The target is a cell wall hydrolase SleB domain-containing protein: MGQDRDVDVLARTLWGEARGEGAAGMVAVGWTIRNRAAKPSWWGRDIVSVCQAPYQFSCWNKSDPNYPYLSGAKQIPAGEYLRAREASLAVISGSQPDPTGGATHYYATTMAKPPAWAAQAKRTATIGRHVFFRDVP

The starting design is an 86-residue minibinder: NYTEDEVDELIQEFLKAVEEGEATDEKALQEIADKIYEKSGVKITVRYDPKKALFDVLLTLPDGRRYKLILQPGFHGGAPARLEIN

The site is rich in aromatic side chains. The binder's first helix lies against target Y55, while a loop running from Q72 to P80 meets target R36, W42, W43, H105, Y106 and W117. All structures and binding outcomes here are computed predictions, with no assay behind them. Each trial modifies the current lead, meaning the best design so far.

Q: What does I11V do in the binder's first helix?

A: It is predicted to strengthen binding and becomes the current lead. Valine, one carbon smaller, still rests against target Y55, and binder T24 gains a contact with target P114. The shorter side chain may let the binder settle differently.

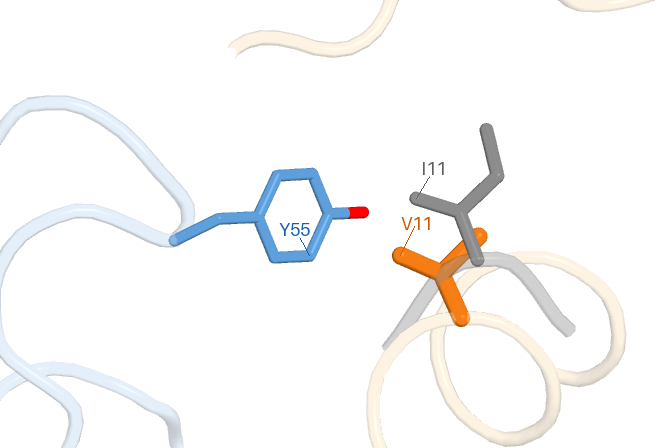
I11V beside target Y55, with the old side chain gray, the new one orange and target residues blue. Only one of the repeated predictions is pictured each time, with dashes for its possible hydrogen bonds; the text counts only contacts that most of the models share.

Q: How about Q72N/P73R in the binder loop?

A: The pair ranks far worse. In the current lead, Q72 hydrogen-bonds to target H105 and touches W42 and W117, while P73's backbone bonds to W117. The variant cannot be placed reliably, so its contacts are unknown and neither substitution can be singled out.

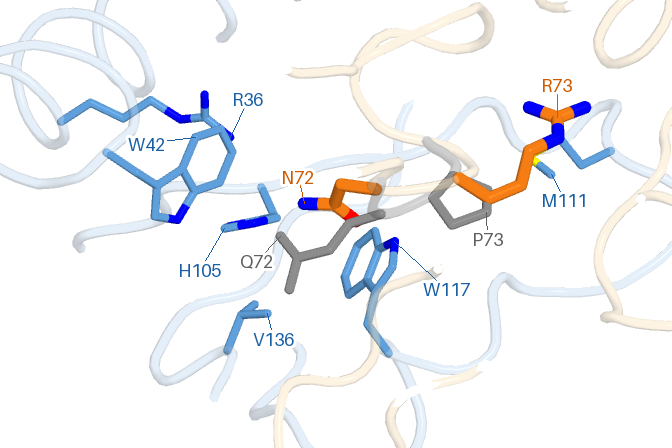
Q72N/P73R with target R36, W42, H105, M111, W117 and V136.

Q: What follows from A53E/P80A, in the second strand and the loop?

A: The modelled interaction gets much weaker. Binder position 53 keeps target P137 but loses W117. P80 nestles among target W42, W43, Q56 and H105, whereas alanine only grazes that area, plausibly because it lacks proline's ring.

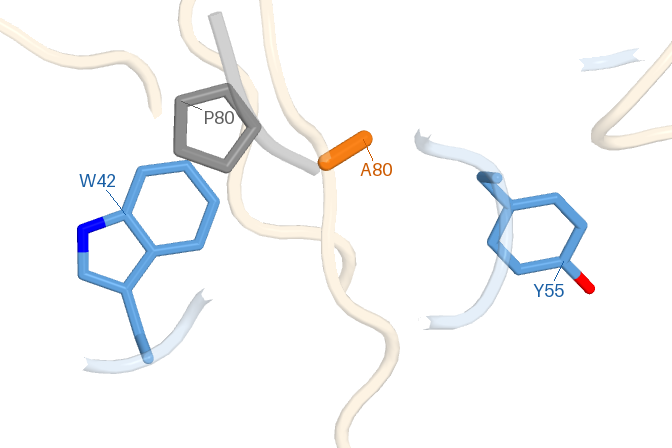
P80A near target W42 and Y55, with the old binder overlaid on the new pose.

Q: Does E20D, in the first helix, change anything?

A: It is predicted to be harmless but no improvement, so the current lead stays. Neither acidic side chain makes lasting contact with the target.

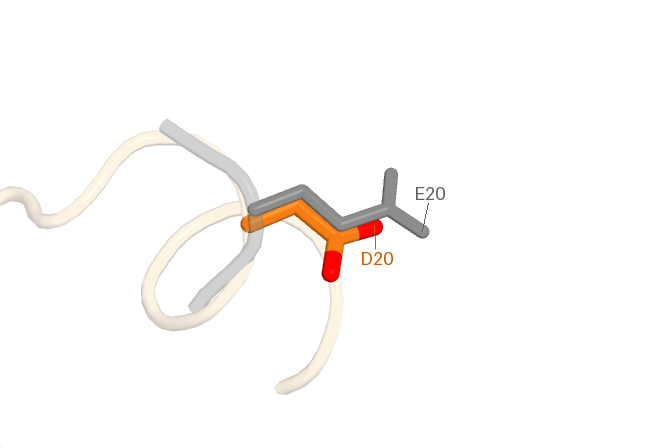
E20D, with no target residue close enough to draw.

Q: What happens with Q72F in the loop?

A: This is a poorer predicted binder. Phenylalanine keeps target W42 and W117 and adds V136, but its ring cannot replace glutamine's hydrogen bond to H105. That polar link seems worth more than extra hydrophobic surface, though contacts elsewhere also shift.

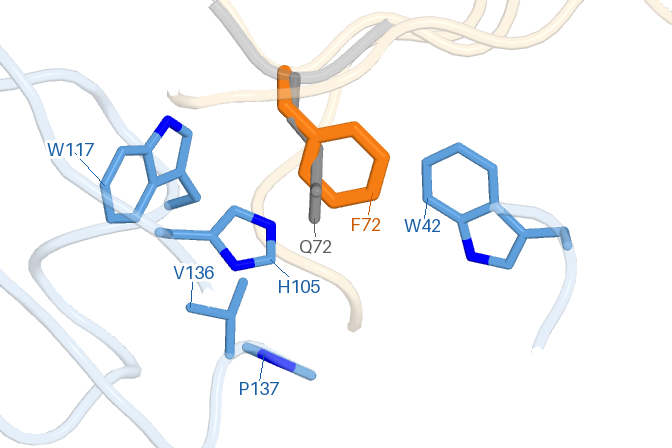
Q72F among target W42, H105, W117, V136 and P137.

Q: And Y48L/P50E, in the first strand and the loop after it?

A: Together they are predicted to weaken binding. Binder position 50 keeps its backbone hydrogen bond to target Q120, but leucine loses tyrosine's contact with target A116, suggesting that reach matters at 48.

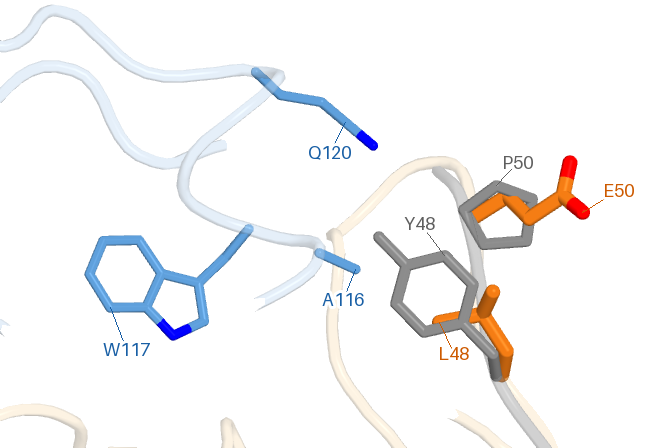
Y48L/P50E with target A116, W117 and Q120.

Q: How does V11S/K51R fare, in the first helix and a loop?

A: It ranks worse. Serine still meets target Y55, and arginine, like lysine, only brushes target P137. A small polar group may be a poorer partner for the tyrosine ring, although the two effects are not separated.

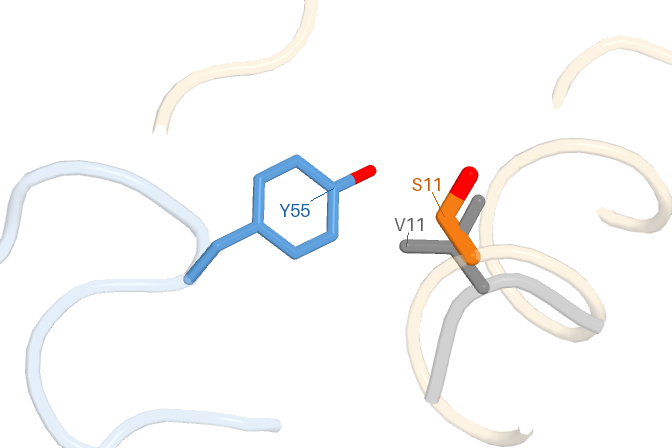
V11S beside target Y55.

Q: What comes of replacing neighboring loop glycines with G77R/G78F?

A: The modelled interaction gets weaker. Both glycines' backbone hydrogen bonds to target R36 disappear, as does G78's to target Y106. Instead, F78 lies against target E17 and S58, and R77 skims S58, apparently too little compensation.

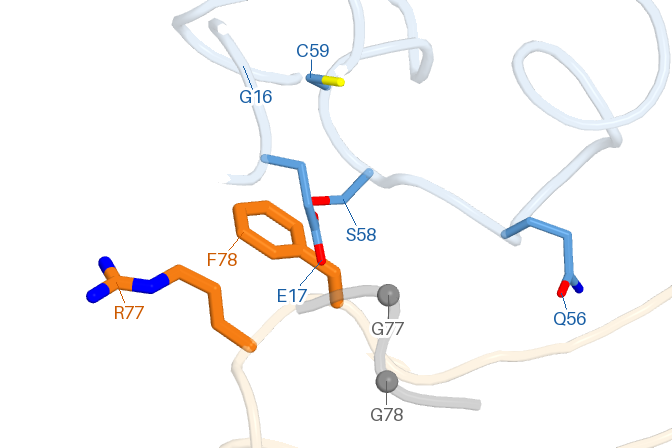
G77R/G78F near target E17, Q56 and S58, with the old binder overlaid on the new pose.

Q: What about I70R/G78L, in the third strand and the loop?

A: The combination is predicted to be harmful. Arginine retains isoleucine's contact with target W42. Leucine touches target F57 and Y106, but backbone hydrogen bonds from binder positions 76 to 78 are lost. Glycine at 78 may allow a loop shape that bulkier residues disturb.

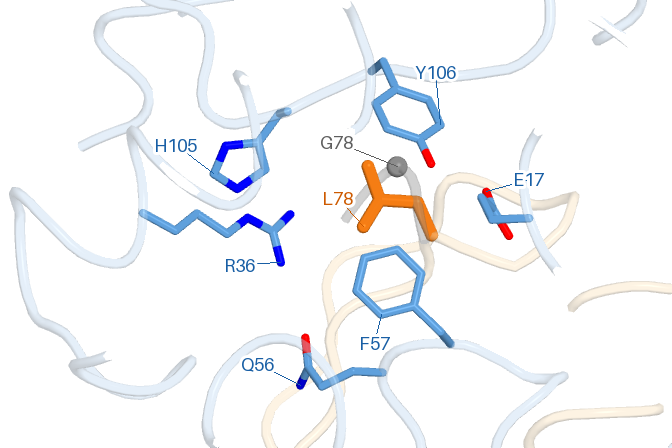
G78L with target E17, R36, Q56, F57, H105 and Y106.

Q: What does Y48L/R82Y do in the first and fourth strands?

A: It makes a far poorer predicted binder. Y48 and R82 ordinarily rest on target A116 and W42 respectively, and the variant has no dependable placement. Arginine often stacks well on tryptophan, so its loss may add to any cost of Y48L.

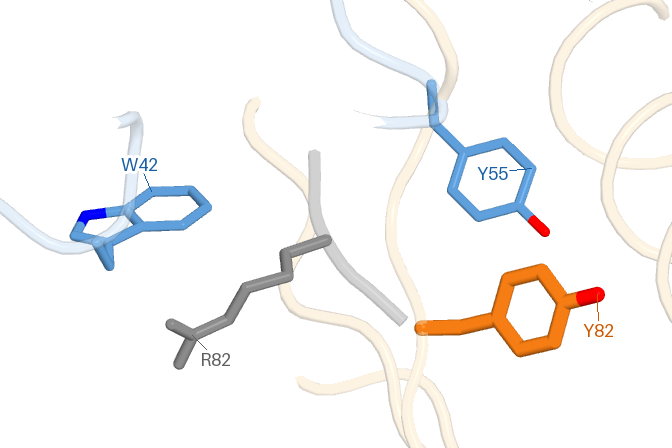
R82Y near target W42 and Y55, with the variant overlaid on the earlier design's pose.

Q: How about S40T/V57I, in the second helix and second strand?

A: The pair is predicted to be helpful and joins I11V in the current lead. Neither position steadily touches the target before or after, so contacts do not explain the gain. Better packing within the binder is one possibility.

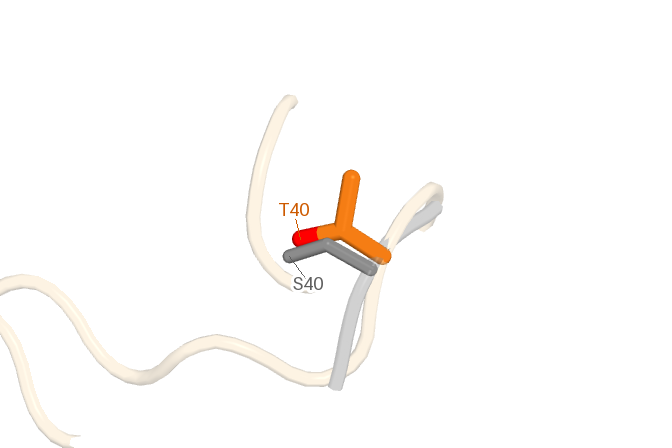
S40T, with no target residue near enough to show.

Q: What happens when the third strand and loop carry I70R/P80A?

A: The design ranks far worse. Binder position 70 lets go of target W42, while A80 keeps only W42 among proline's partners. Binder L54 and Q72 also lose W42, suggesting that the whole cluster around this tryptophan loosens.

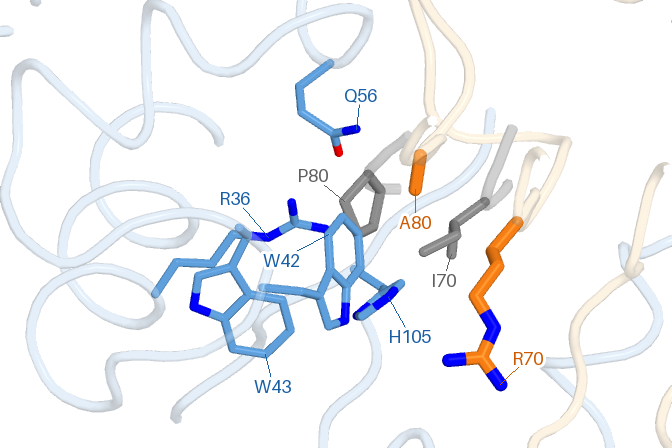
I70R/P80A with target R36, W42, W43, Q56 and H105.

Q: And I70A/P80R at the same positions?

A: This is predicted to weaken binding. Alanine makes no lasting contact with target W42, and arginine meets W42 but gives up W43, Q56 and H105. A long, flexible side chain seems no replacement for proline's compact ring.

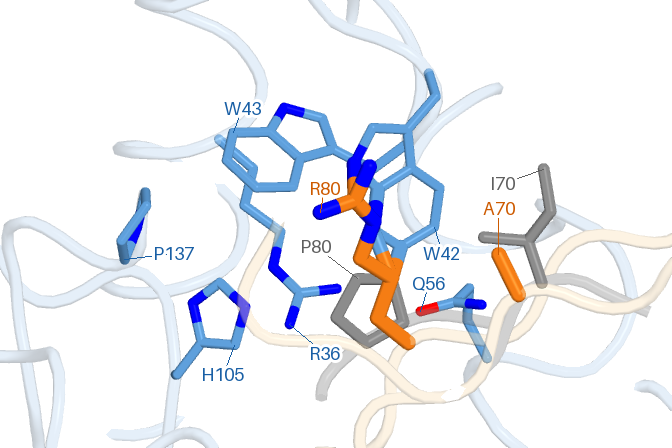
I70A/P80R with target R36, W42, W43, Q56, H105 and P137.

Q: How does V11L/R82E fare, in the first helix and fourth strand?

A: The modelled interaction gets much weaker. No trustworthy arrangement emerges to compare with V11 on target Y55 and R82 on target W42. A negative charge should suit tryptophan's electron-rich face poorly, but leucine may contribute too.

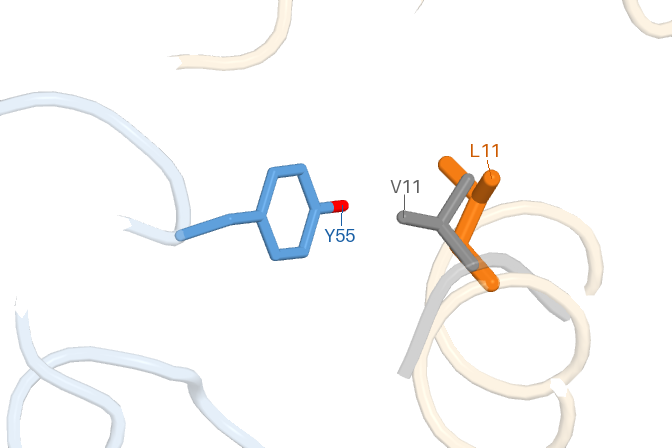
V11L beside target Y55.

Q: What follows from A53K/P73A, in the second strand and the loop?

A: They are predicted to be very harmful. A73 preserves the backbone hydrogen bond to target W117, but K53 loses contact with that residue while keeping Q120 and P137. Binder Y48 and P50 also lose hydrogen bonds to Q120. As with A53E, a long, charged side chain may fit badly.

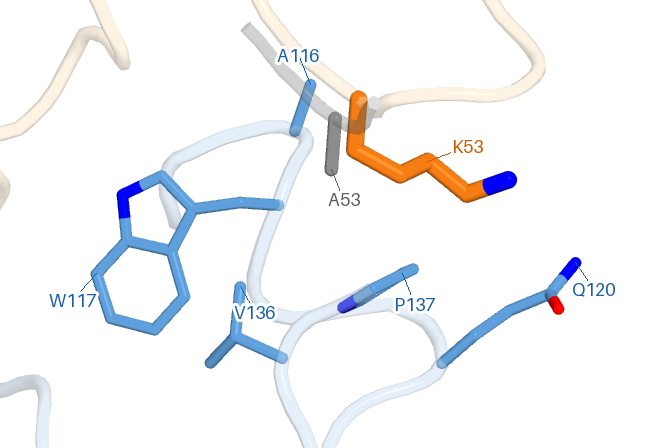
A53K among target A116, W117, Q120, V136 and P137.

Q: What about Q72I/R82S, in the loop and fourth strand?

A: The result is a much poorer predicted binder. Isoleucine cannot supply glutamine's hydrogen bond to target H105, and serine offers target W42 less surface than arginine. Either could matter, but the complex is too uncertain to read.

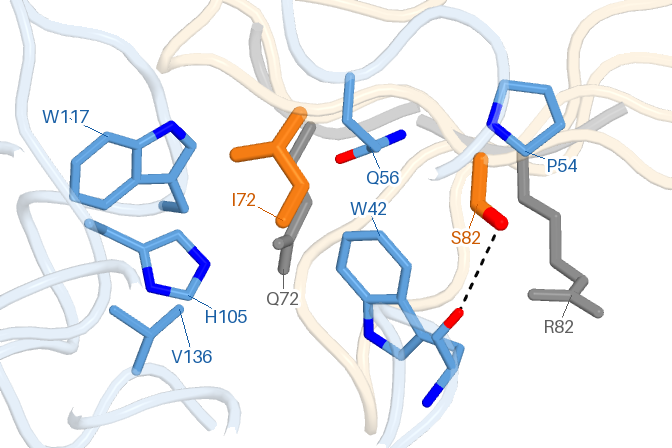
Q72I/R82S with target W42, P54, Q56, H105, W117 and V136.

Q: Does D8E, in the first helix, change anything?

A: It ranks worse. Glutamate touches and hydrogen-bonds to target Y55 just as the shorter aspartate does, so the contacts offer no clear reason.

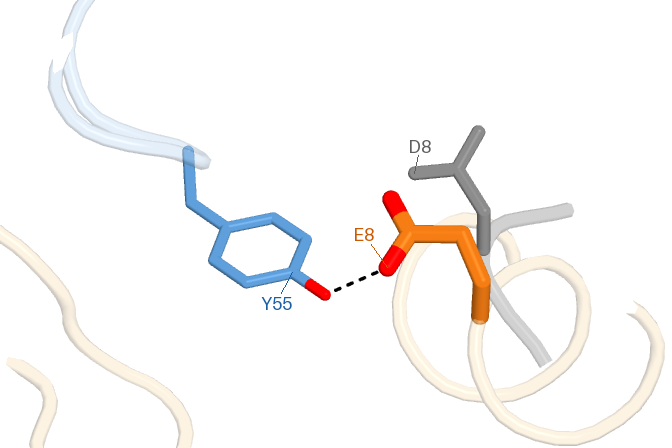
D8E beside target Y55.

Q: What does D25K/R82W do, in a loop and the fourth strand?

A: It is predicted to weaken binding greatly. D25 lightly touches target K113, which lysine might repel, and tryptophan may not fit against target W42 as arginine does. Without a reliable placement, both explanations are tentative.

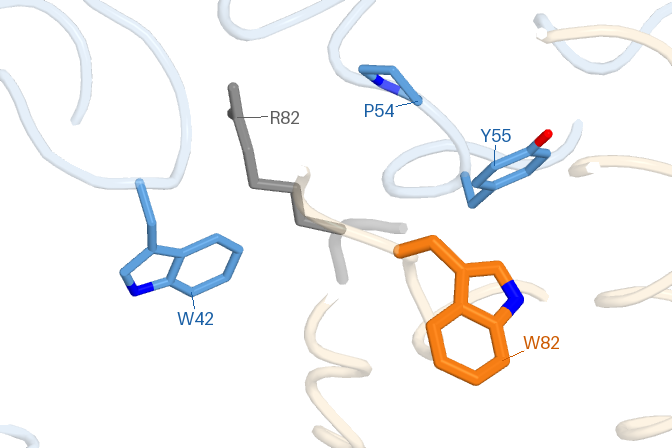
R82W near target W42, P54 and Y55.

Q: What happens with L29M/G77F, in the second helix and the loop?

A: The modelled interaction gets much stronger, and both substitutions are kept. Binder position 77 trades its backbone hydrogen bond to target R36 for one to Y106, and its new ring settles among target E17, A18, E21, V29, Y106 and H130. Binder Y48 gains hydrogen bonds to the target backbone, while H76 and G78 lose theirs to Y106. Position 29 has no lasting target contact either way, so F77 filling a pocket is the likelier explanation, though it is not tested alone.

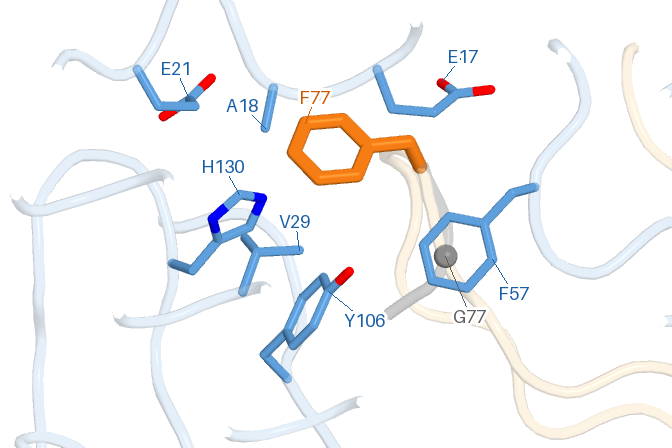
G77F among target E17, A18, E21, V29, F57, Y106 and H130.

The best design overall carries I11V/L29M/S40T/V57I/G77F and ranks far better than the start, with a confidently predicted interface: NYTEDEVDELVQEFLKAVEEGEATDEKAMQEIADKIYEKTGVKITVRYDPKKALFDILLTLPDGRRYKLILQPGFHFGAPARLEIN

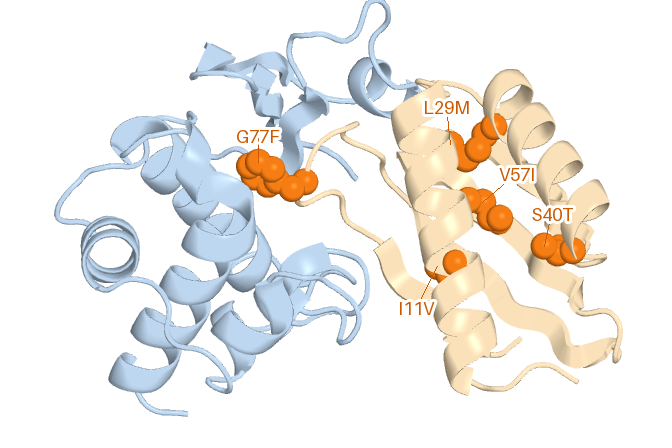
The final complex, with the target pale blue, the binder pale orange and side chains that differ from the start as orange spheres.

The predictions favor a binder whose loop combines close packing with hydrogen bonds. That means phenylalanine at 77 for the pocket by target Y106 and H130, glycine at 78 with its backbone bonded to target R36, proline at 80 against target W42 and W43, and glutamine at 72 bonded to target H105.

Around the loop, they favor binder I70 and R82 against target W42, and a small A53 and a long, hydrogen-bonding Y48 by target W117 and Q120. Target Y55 is best served, among the variants tried, by aspartate at 8 and a compact, nonpolar valine at 11.

The predictions argue against Q72F and D8E directly. On the less certain evidence of paired substitutions, they also discourage bulk at 78, long charged side chains at 53, and replacing Y48, P80 or R82.